A nanobody against a polyketide cyclase from Tyzzerella sp. An114

A tyrosine on one of the target's strands offers a binder both an aromatic face and a hydroxyl group, with isoleucines and a valine nearby. The target is a polyketide cyclase from Tyzzerella sp. An114, possibly a single domain of it, and the binder is a nanobody. All structures and binding outcomes here are computational estimates, and none has been measured.

Target sequence: MEKCMSSRICHIFNFNLKDVWNVITDIKSCDWRSDTLHIQITEGGKGFIEYYKNGNVNIFKILEKNKYRYYKLKIINKNFKGIWEGSFYPLKNNRTQIVFSKKIYVEKPIKRFLAKHLWNIRNLQIQYIKDVERRLMEMKCHE

Starting nanobody: QVQLQESGGGLVQAGGSLRLSCAASGNSIGDSFFGWYRQAPGKEREFVAAIIGEEFTLYADSVKGRFTISRDNAKNTVYLQMNSLKPEDTAVYYCASGGLRYWGQGTQVTVSS

Predicted structure:
Amino acid sequence: MEKCMSSRICHIFNFNLKDVWNVITDIKSCDWRSDTLHIQITEGGKGFIEYYKNGNVNIFKILEKNKYRYYKLKIINKNFKGIWEGSFYPLKNNRTQIVFSKKIYVEKPIKRFLAKHLWNIRNLQIQYIKDVERRLMEMKCHE
Amino acid sequence: QVQLQESGGGLVQAGGSLRLSCAASGNSIGDSFFGWYRQAPGKEREFVAAIIGEEFTLYADSVKGRFTISRDNAKNTVYLQMNSLKPEDTAVYYCASGGLRYWGQGTQVTVSS
């Protein structure tokens, strides 16, 4: 029996929508990511593999990519299958609100696994947002 | 520490088939991710295929429809079935695991016209 877990995070970047979108949807570079070693583009750009420094791997398939509005990915790794979604909203004064959602489907999980996995998801989302912030700051300084 | 051993390479005529094997041993038994990469002389190493678990496979566009990656979890072995081989498939083929932390020694595949 499959169980679904979800994590939702909202954040406001003090950067315009175009720059935020371009950083988040850039699958060609990962030097700015604290956890990522390499990204391999697959299926002519319809998918990619993220290889992490700790040896973990996520396979992604792009399900939807509505420029500047919405980005939806299927996630496959050794522990789960899932859906990642990102919605992008422009705000006044060159700011951007994002709403990220991750839904995880795990077969026959135990309670301890579910609690640990949800905590790890939230921490990774927070670190990812910090990495995006740092990248945006770097781009602004180099204009 | 993981050790990867490729086998099954060789010389084959265009249109032929080969099956590569990658056996994993050592400390990281049961890794669910395996990838195949290849490197032709004078070129960069390029992605060929990947598998995570038994059900999720990805292929480079240049090999899709001709190559099939599969695995035997009980033997901790990954296979690359290569059909309809072309001279441009000539390369050293490398198996990778542990993300990209562990690599085999490579096995030569040569496809003659």
């Amino acid at each position: 029996m499959e169980k679904c877990m979800s994590s939702r995070i909202c954040h406001i970047f003090n950067f315009n929508l175009k720059d935020v979108w371009n950083v988040i949807t850039d699958i060609k570079s990962c030097d700015w990511r604290s956890d990522t070693l390499h990204i391999q583009i697959t299926e002519g750009g319809k998918g990619f593999i993220e290889y992490y420094k700790n040896g973990n791997v996520n396979i992604f398939k792009i399900l939807e990519k509505n420029k500047y509005r919405y980005y939806k990915l299927k996630i496959i790794n050794k522990n789960f299958k899932g859906i990642w979604e990102g919605s992008f909203y422009p705000l006044k004064n060159n700011r951007t609100q994002i709403v990220f959602s991750k839904k995880i489907y795990v077969e026959k999980p135990i309670k301890r696994f579910l609690a640990k996995h949800l905590w790890n998801i939230r921490n990774l989302q927070i670190q990812y947002i910090k990495d995006v912030e740092r990248r945006l700051m770097e781009m602004k300084c180099h204009e | 520490q993981v050790q990867l051993q490729e086998s099954g390479g060789g010389l084959v005529q265009a249109g032929g088939s080969l099956r590569l094997s990658c056996a994993a041993s050592g400390n990281s038994i049961g890794d669910s991710f395996f990838g195949w990469y290849r490197q032709a002389p004078g070129k960069e190493r390029e992605f060929v295929a990947a598998i995570i678990g038994e059900e999720f496979t990805l292929y480079a566009d240049s090999v899709k429809g001709r190559f099939t990656i599969s695995r035997d979890n009980a033997k901790n072995t990954v296979y690359l079935q290569m059909n309809s081989l072309k001279p441009e498939d000539t390369a050293v083929y490398y198996c990778a695991s542990g993300g990209l932390r562990y690599w085999g020694q490579g096995t030569q595949v040569t496809v003659s016209s």

That tyrosine is the target's Tyr51. Nanobody residues are numbered sequentially, without an antibody scheme, and every mutation is made in the nanobody, on the best design so far.

Design 1. The G99E variant shows poorer predicted binding than the start. Gly99 in CDR3 forms a backbone-to-backbone hydrogen bond with the target's Gly55, and with glutamate no reliable pose emerges. Such a close approach may leave little room for a side chain. Gly99 stays.

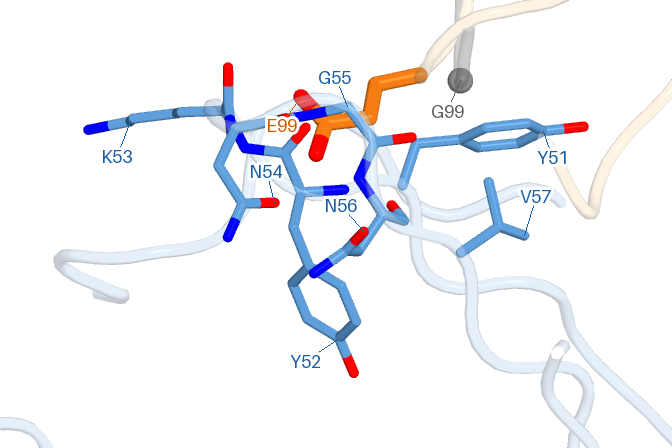
G99E overlaid on the earlier pose near target Tyr51, Asn54 and Gly55, with the old side chain gray, the new one orange and target residues blue. Here and below, any dashes link polar atoms that lie close in one sampled model; a bond that most other predictions lack is treated as absent in the text.

Design 2. Against the start, F33Y is predicted to bind better. Phe33 in CDR1 rests against the target's Tyr51 and Val57. Tyrosine keeps these contacts and adds a hydrogen bond to Tyr51, the likely source of the gain, while the nanobody's Arg101 picks up target Asn54. F33Y is carried forward.

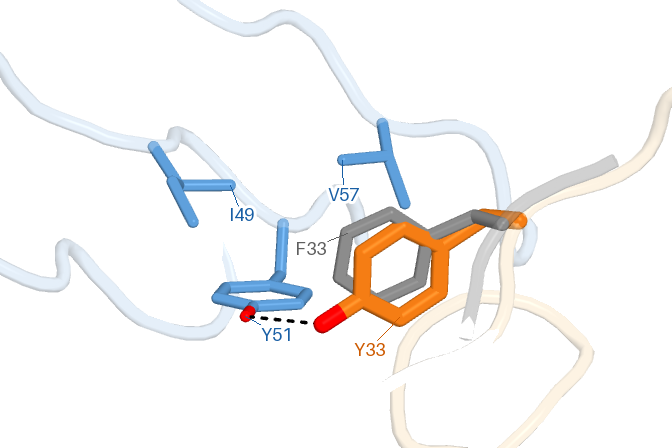
F33Y with target Ile49, Tyr51 and Val57.

Design 3. With I52F, the modelled association seems to deteriorate. Ile52 in CDR2 lies against the target's Val57, Ile59, Asn77 and Lys78. Phenylalanine trades Val57 for Ile76, and the nanobody's Asp61 loses touch with target Glu43. The ring may shift the fit, so Ile52 is retained.

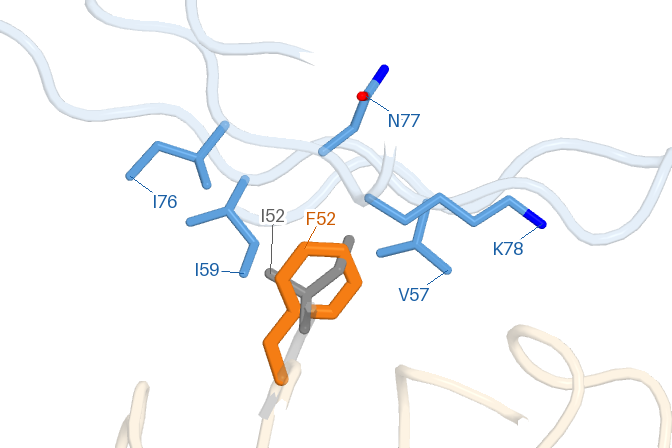
I52F with target Val57, Ile59, Ile76, Asn77 and Lys78.

Design 4. The L100W variant is expected to lose much affinity. Leu100 in CDR3 nestles against the target's His38 and Tyr51, whereas tryptophan yields no dependable pose. Its broad, rigid rings probably do not fit there. Leucine stays.

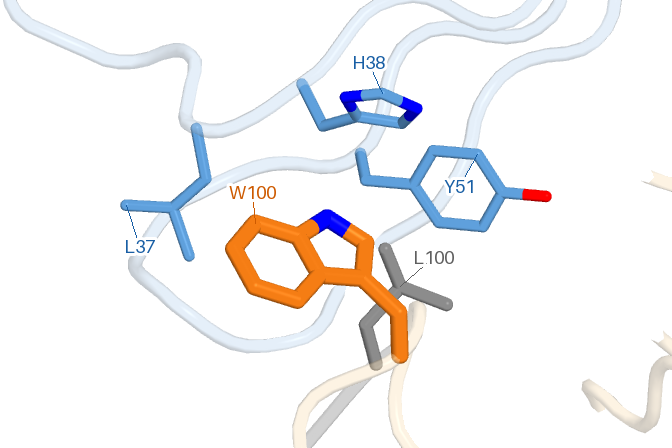
L100W with target Leu37, His38 and Tyr51.

Design 5. The Y33A variant shows far poorer predicted binding. Alanine removes both the ring that meets target Tyr51 and Val57 and the hydroxyl, and the binder's placement becomes uncertain. This suggests that Tyr33 is an anchor, and it is kept.

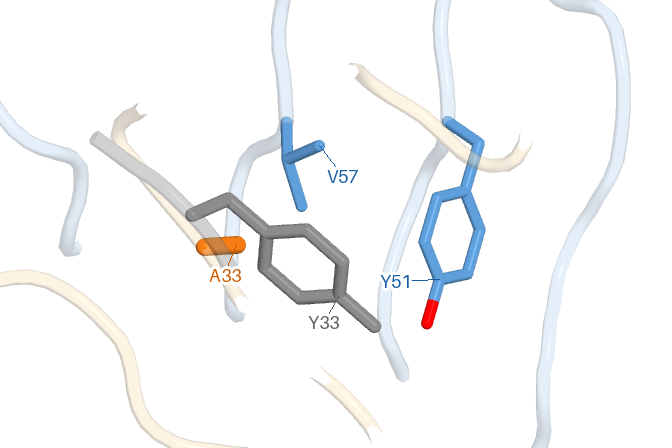
Y33A with target Tyr51 and Val57.

Design 6. Relative to the best design so far, F56I is computed to be much worse. Phe56 in CDR2 covers the target's Ile59 and Ile76, and the isoleucine variant has no convincing pose. Though also hydrophobic, isoleucine may lack the reach and flat face to span them. Phe56 remains.

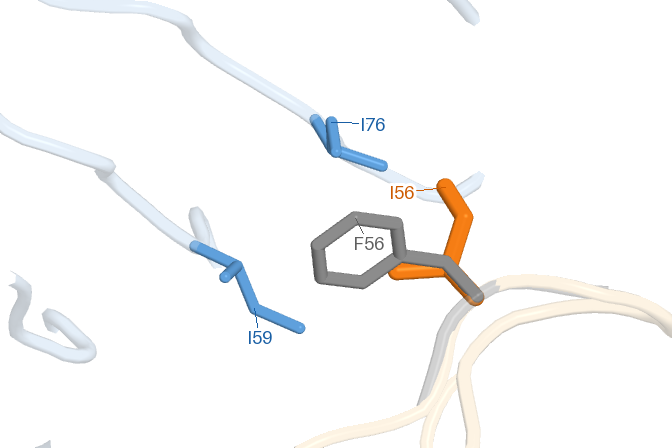
F56I overlaid on the earlier pose, with target Ile59 and Ile76.

Design 7. With G98L, the predicted association deteriorates sharply. Gly98 in CDR3 only grazes target Gly55, yet leucine leaves the complex without a reliable pose. A side chain here may crowd the interface or distort the loop. The mutation is dropped.

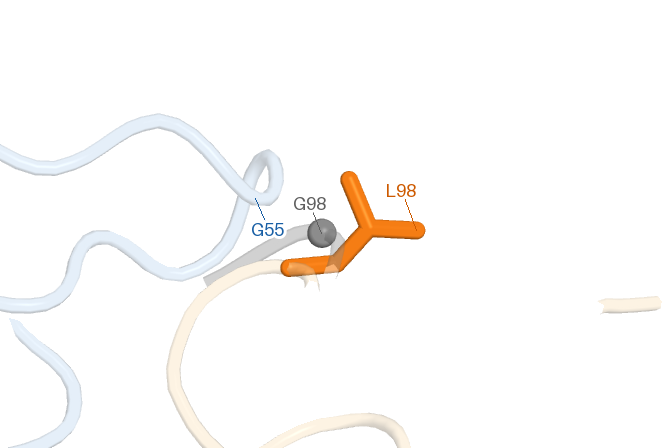
G98L with target Gly55.

Design 8. The I52S variant is expected to lose a great deal of affinity. Small, polar serine cannot supply isoleucine's nonpolar contact with target Val57 and Ile59, and no trustworthy pose is found. Taken with I52F, this suggests a need for a medium-sized hydrophobe. Ile52 stays.

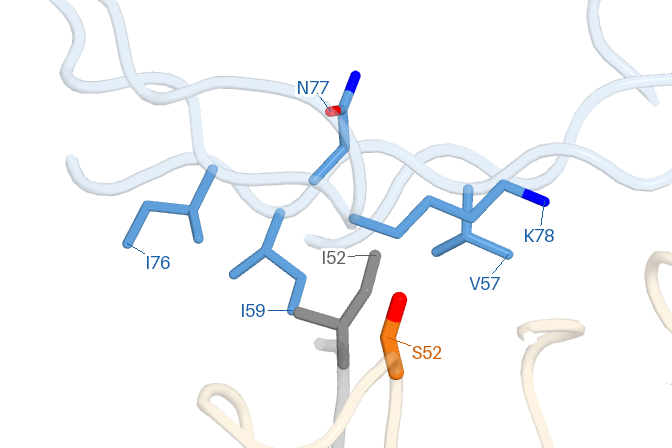
I52S with target Val57, Ile59, Ile76, Asn77 and Lys78.

Design 9. The L100F variant shows much poorer computed binding. Stacking a ring against the target's His38 and Tyr51 might look attractive, but phenylalanine, like tryptophan, gives no settled pose. The site appears to suit leucine's compact shape, which is retained.

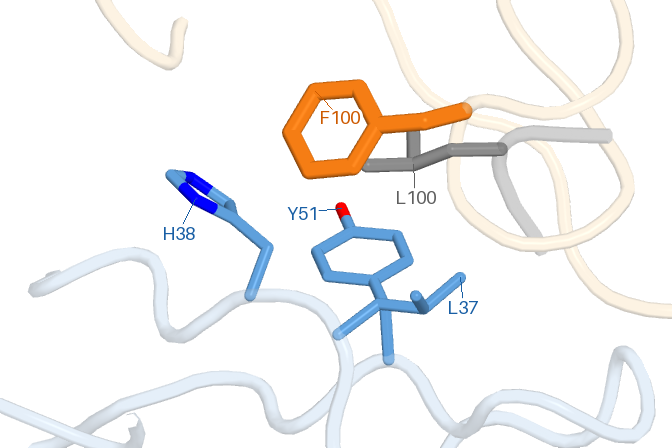
L100F with target Leu37, His38 and Tyr51.

Design 10. Compared with the best design so far, D31N is predicted to bind far better. Asp31 in CDR1 forms a salt bridge with target Lys108, while neutral Asn31 merely brushes target Lys78. The nanobody's Arg101 also loses its contact with Asn54. These contacts do not explain the gain, though exposed salt bridges often contribute little because water competes for both charges. D31N joins F33Y.

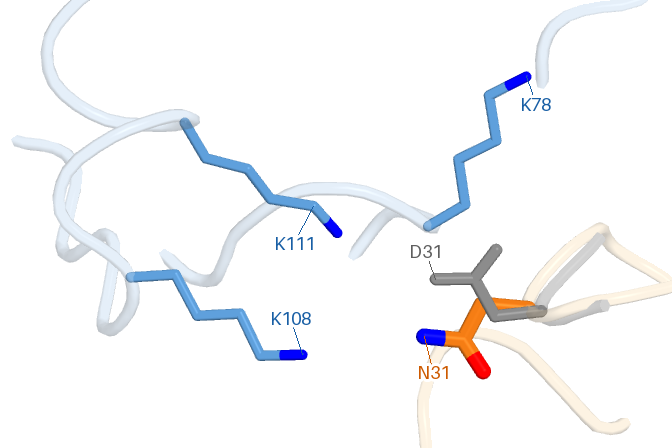
D31N with target Lys78, Lys108 and Lys111.

Design 11. With L100R, the modelled association weakens greatly. Arginine brings a long, charged side chain to where leucine meets target His38 and Tyr51, and no credible pose results. Like the aromatics, it may be too large, and its charge would be costly to bury. Leu100 stays.

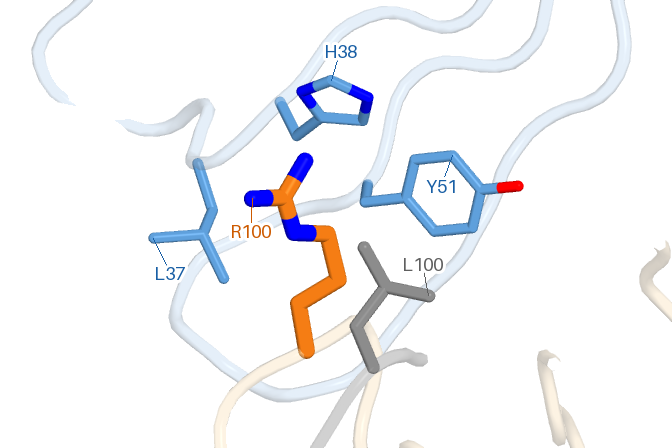
L100R with target Leu37, His38 and Tyr51.

Design 12. The G98V variant is expected to lose much of its affinity. Valine is smaller than leucine, but it too leaves the pose undetermined. Since Gly98 hardly meets target Gly55, its value probably lies in taking up little space or in the backbone angles it allows. Glycine is kept.

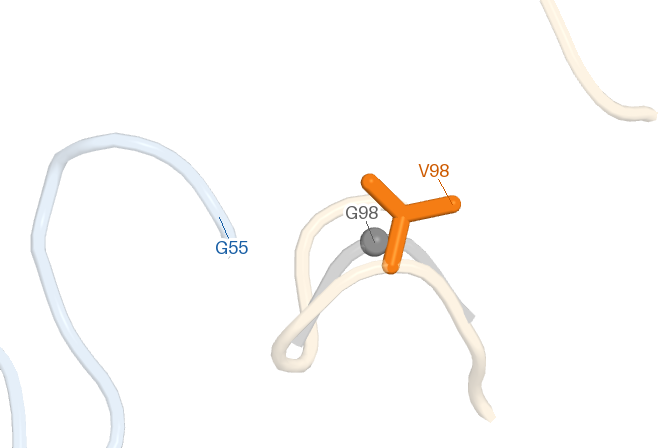
G98V with target Gly55.

Design 13. The F34V variant shows better predicted binding. Neither residue at this CDR1 position makes steady contact with the target, but neighboring Tyr33 now also reaches target Ile49. The effect is probably indirect, with the smaller side chain letting Tyr33 settle differently. F34V is carried forward with D31N/F33Y.

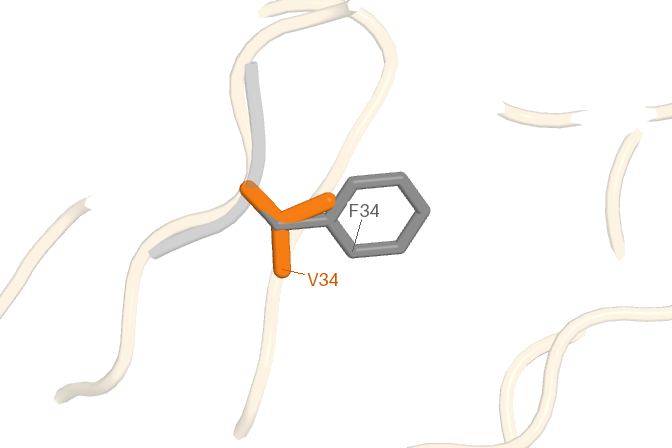
F34V, with no target residue close enough to be drawn.

Design 14. Set against the best design so far, G53L is computed to be far worse. Gly53 in CDR2 lightly touches the target's Asn77 and Lys78, while leucine presses against both and against Ile76. The added contact does not explain the loss, though the bulk may strain the loop. Gly53 remains.

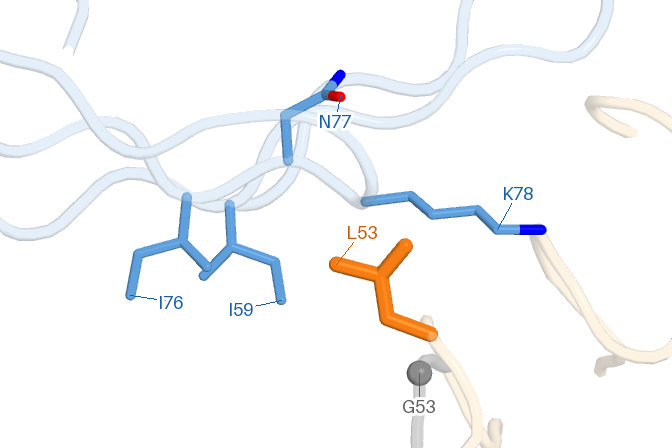
G53L with the old binder laid onto the new pose, beside target Ile76, Asn77 and Lys78.

Design 15. With Y33R, the predicted association deteriorates severely. Tyr33 contacts the target's Ile49, Tyr51 and Val57 and hydrogen-bonds to Tyr51, whereas arginine gives no reliable pose. Arginine can donate hydrogen bonds, but its charge probably suits this largely nonpolar patch poorly. Tyrosine stays.

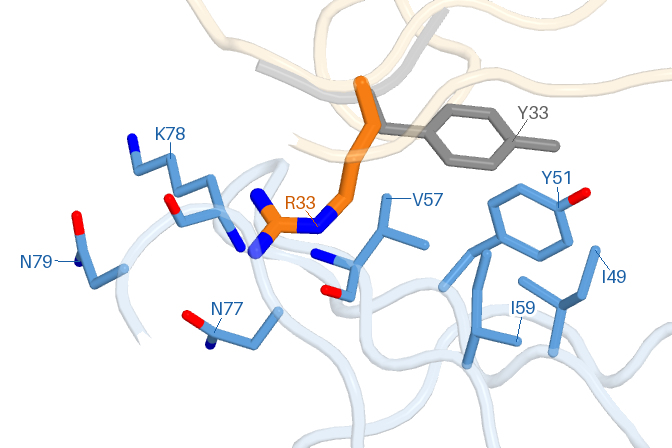
Y33R overlaid on the earlier pose, with target Ile49, Tyr51, Val57 and Ile59.

Design 16. The Y33K variant is expected to lose affinity heavily. Lysine offers a flexible chain and a charge in place of the ring against target Ile49, Tyr51 and Val57, and the model finds no firm placement. Together with alanine and arginine, it points to a need for an aromatic ring. Tyr33 is retained.

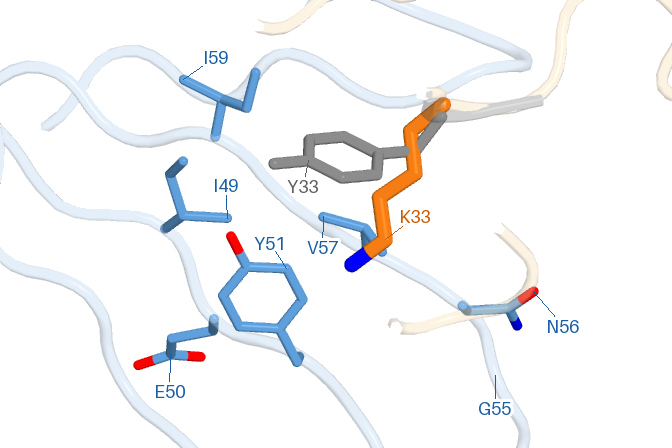
Y33K overlaid on the earlier pose, with target Ile49, Tyr51, Val57 and Ile59.

Design 17. The R101S variant shows essentially unchanged predicted binding. Arg101 in CDR3 leans on target Gly55, and serine makes no lasting contact, so that interaction seems to matter little. With nothing gained, Arg101 stays.

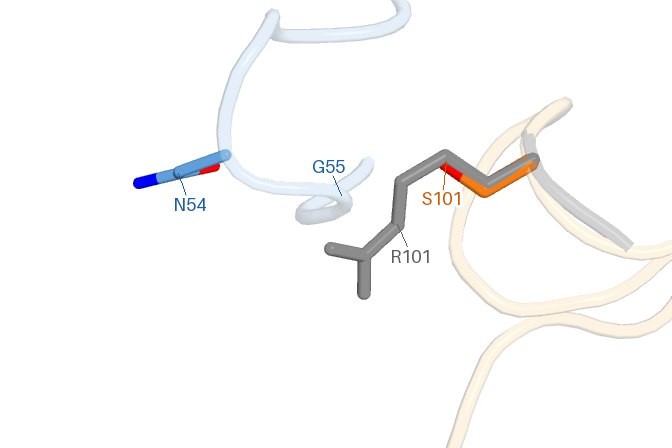
R101S with target Asn54 and Gly55.

The best design overall is design 13, carrying D31N/F33Y/F34V. It is predicted to bind far better than the start, with a confidently modelled interface.

Final nanobody: QVQLQESGGGLVQAGGSLRLSCAASGNSIGNSYVGWYRQAPGKEREFVAAIIGEEFTLYADSVKGRFTISRDNAKNTVYLQMNSLKPEDTAVYYCASGGLRYWGQGTQVTVSS

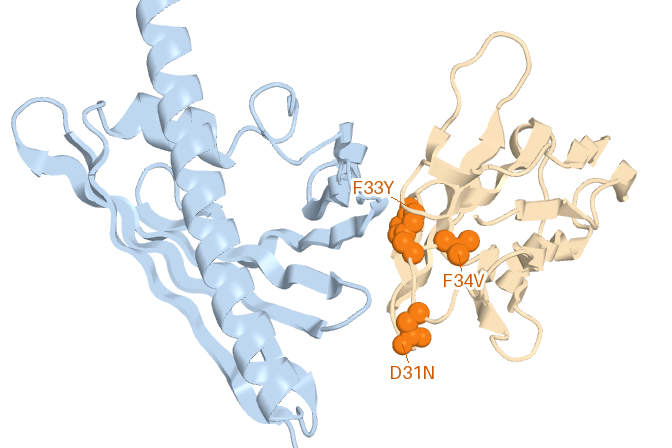
The final complex, with the target pale blue, the nanobody pale orange and the side chains that differ from the start as orange spheres.

The predictions favor a binder that surrounds the target's Tyr51 and covers the nonpolar strand surface beside it. Nanobody position 33 needs an aromatic ring, preferably tyrosine, to meet Ile49, Tyr51 and Val57 and hydrogen-bond to Tyr51. Position 100 favors leucine against His38 and Tyr51, position 52 isoleucine against Val57 and Ile59, and position 56 phenylalanine across Ile59, Lys61 and Ile76. Glycine is preferred at 53, 98 and 99, the last pairing its backbone with target Gly55.

Other modelled contacts are untested by mutation. The nanobody's Tyr37 hydrogen-bonds to target Tyr51, its Phe47 and Leu58 cover Thr42 and Ile49, and its Lys64 forms a salt bridge with Glu43. Outside the main contacts, the predictions prefer asparagine to aspartate at 31 and valine to phenylalanine at 34, and they tolerate serine at 101. They disfavor adding bulk at the three glycines, enlarging Leu100 or Ile52, shrinking Tyr33, Ile52 or Phe56, and placing positive charge at 33 or 100.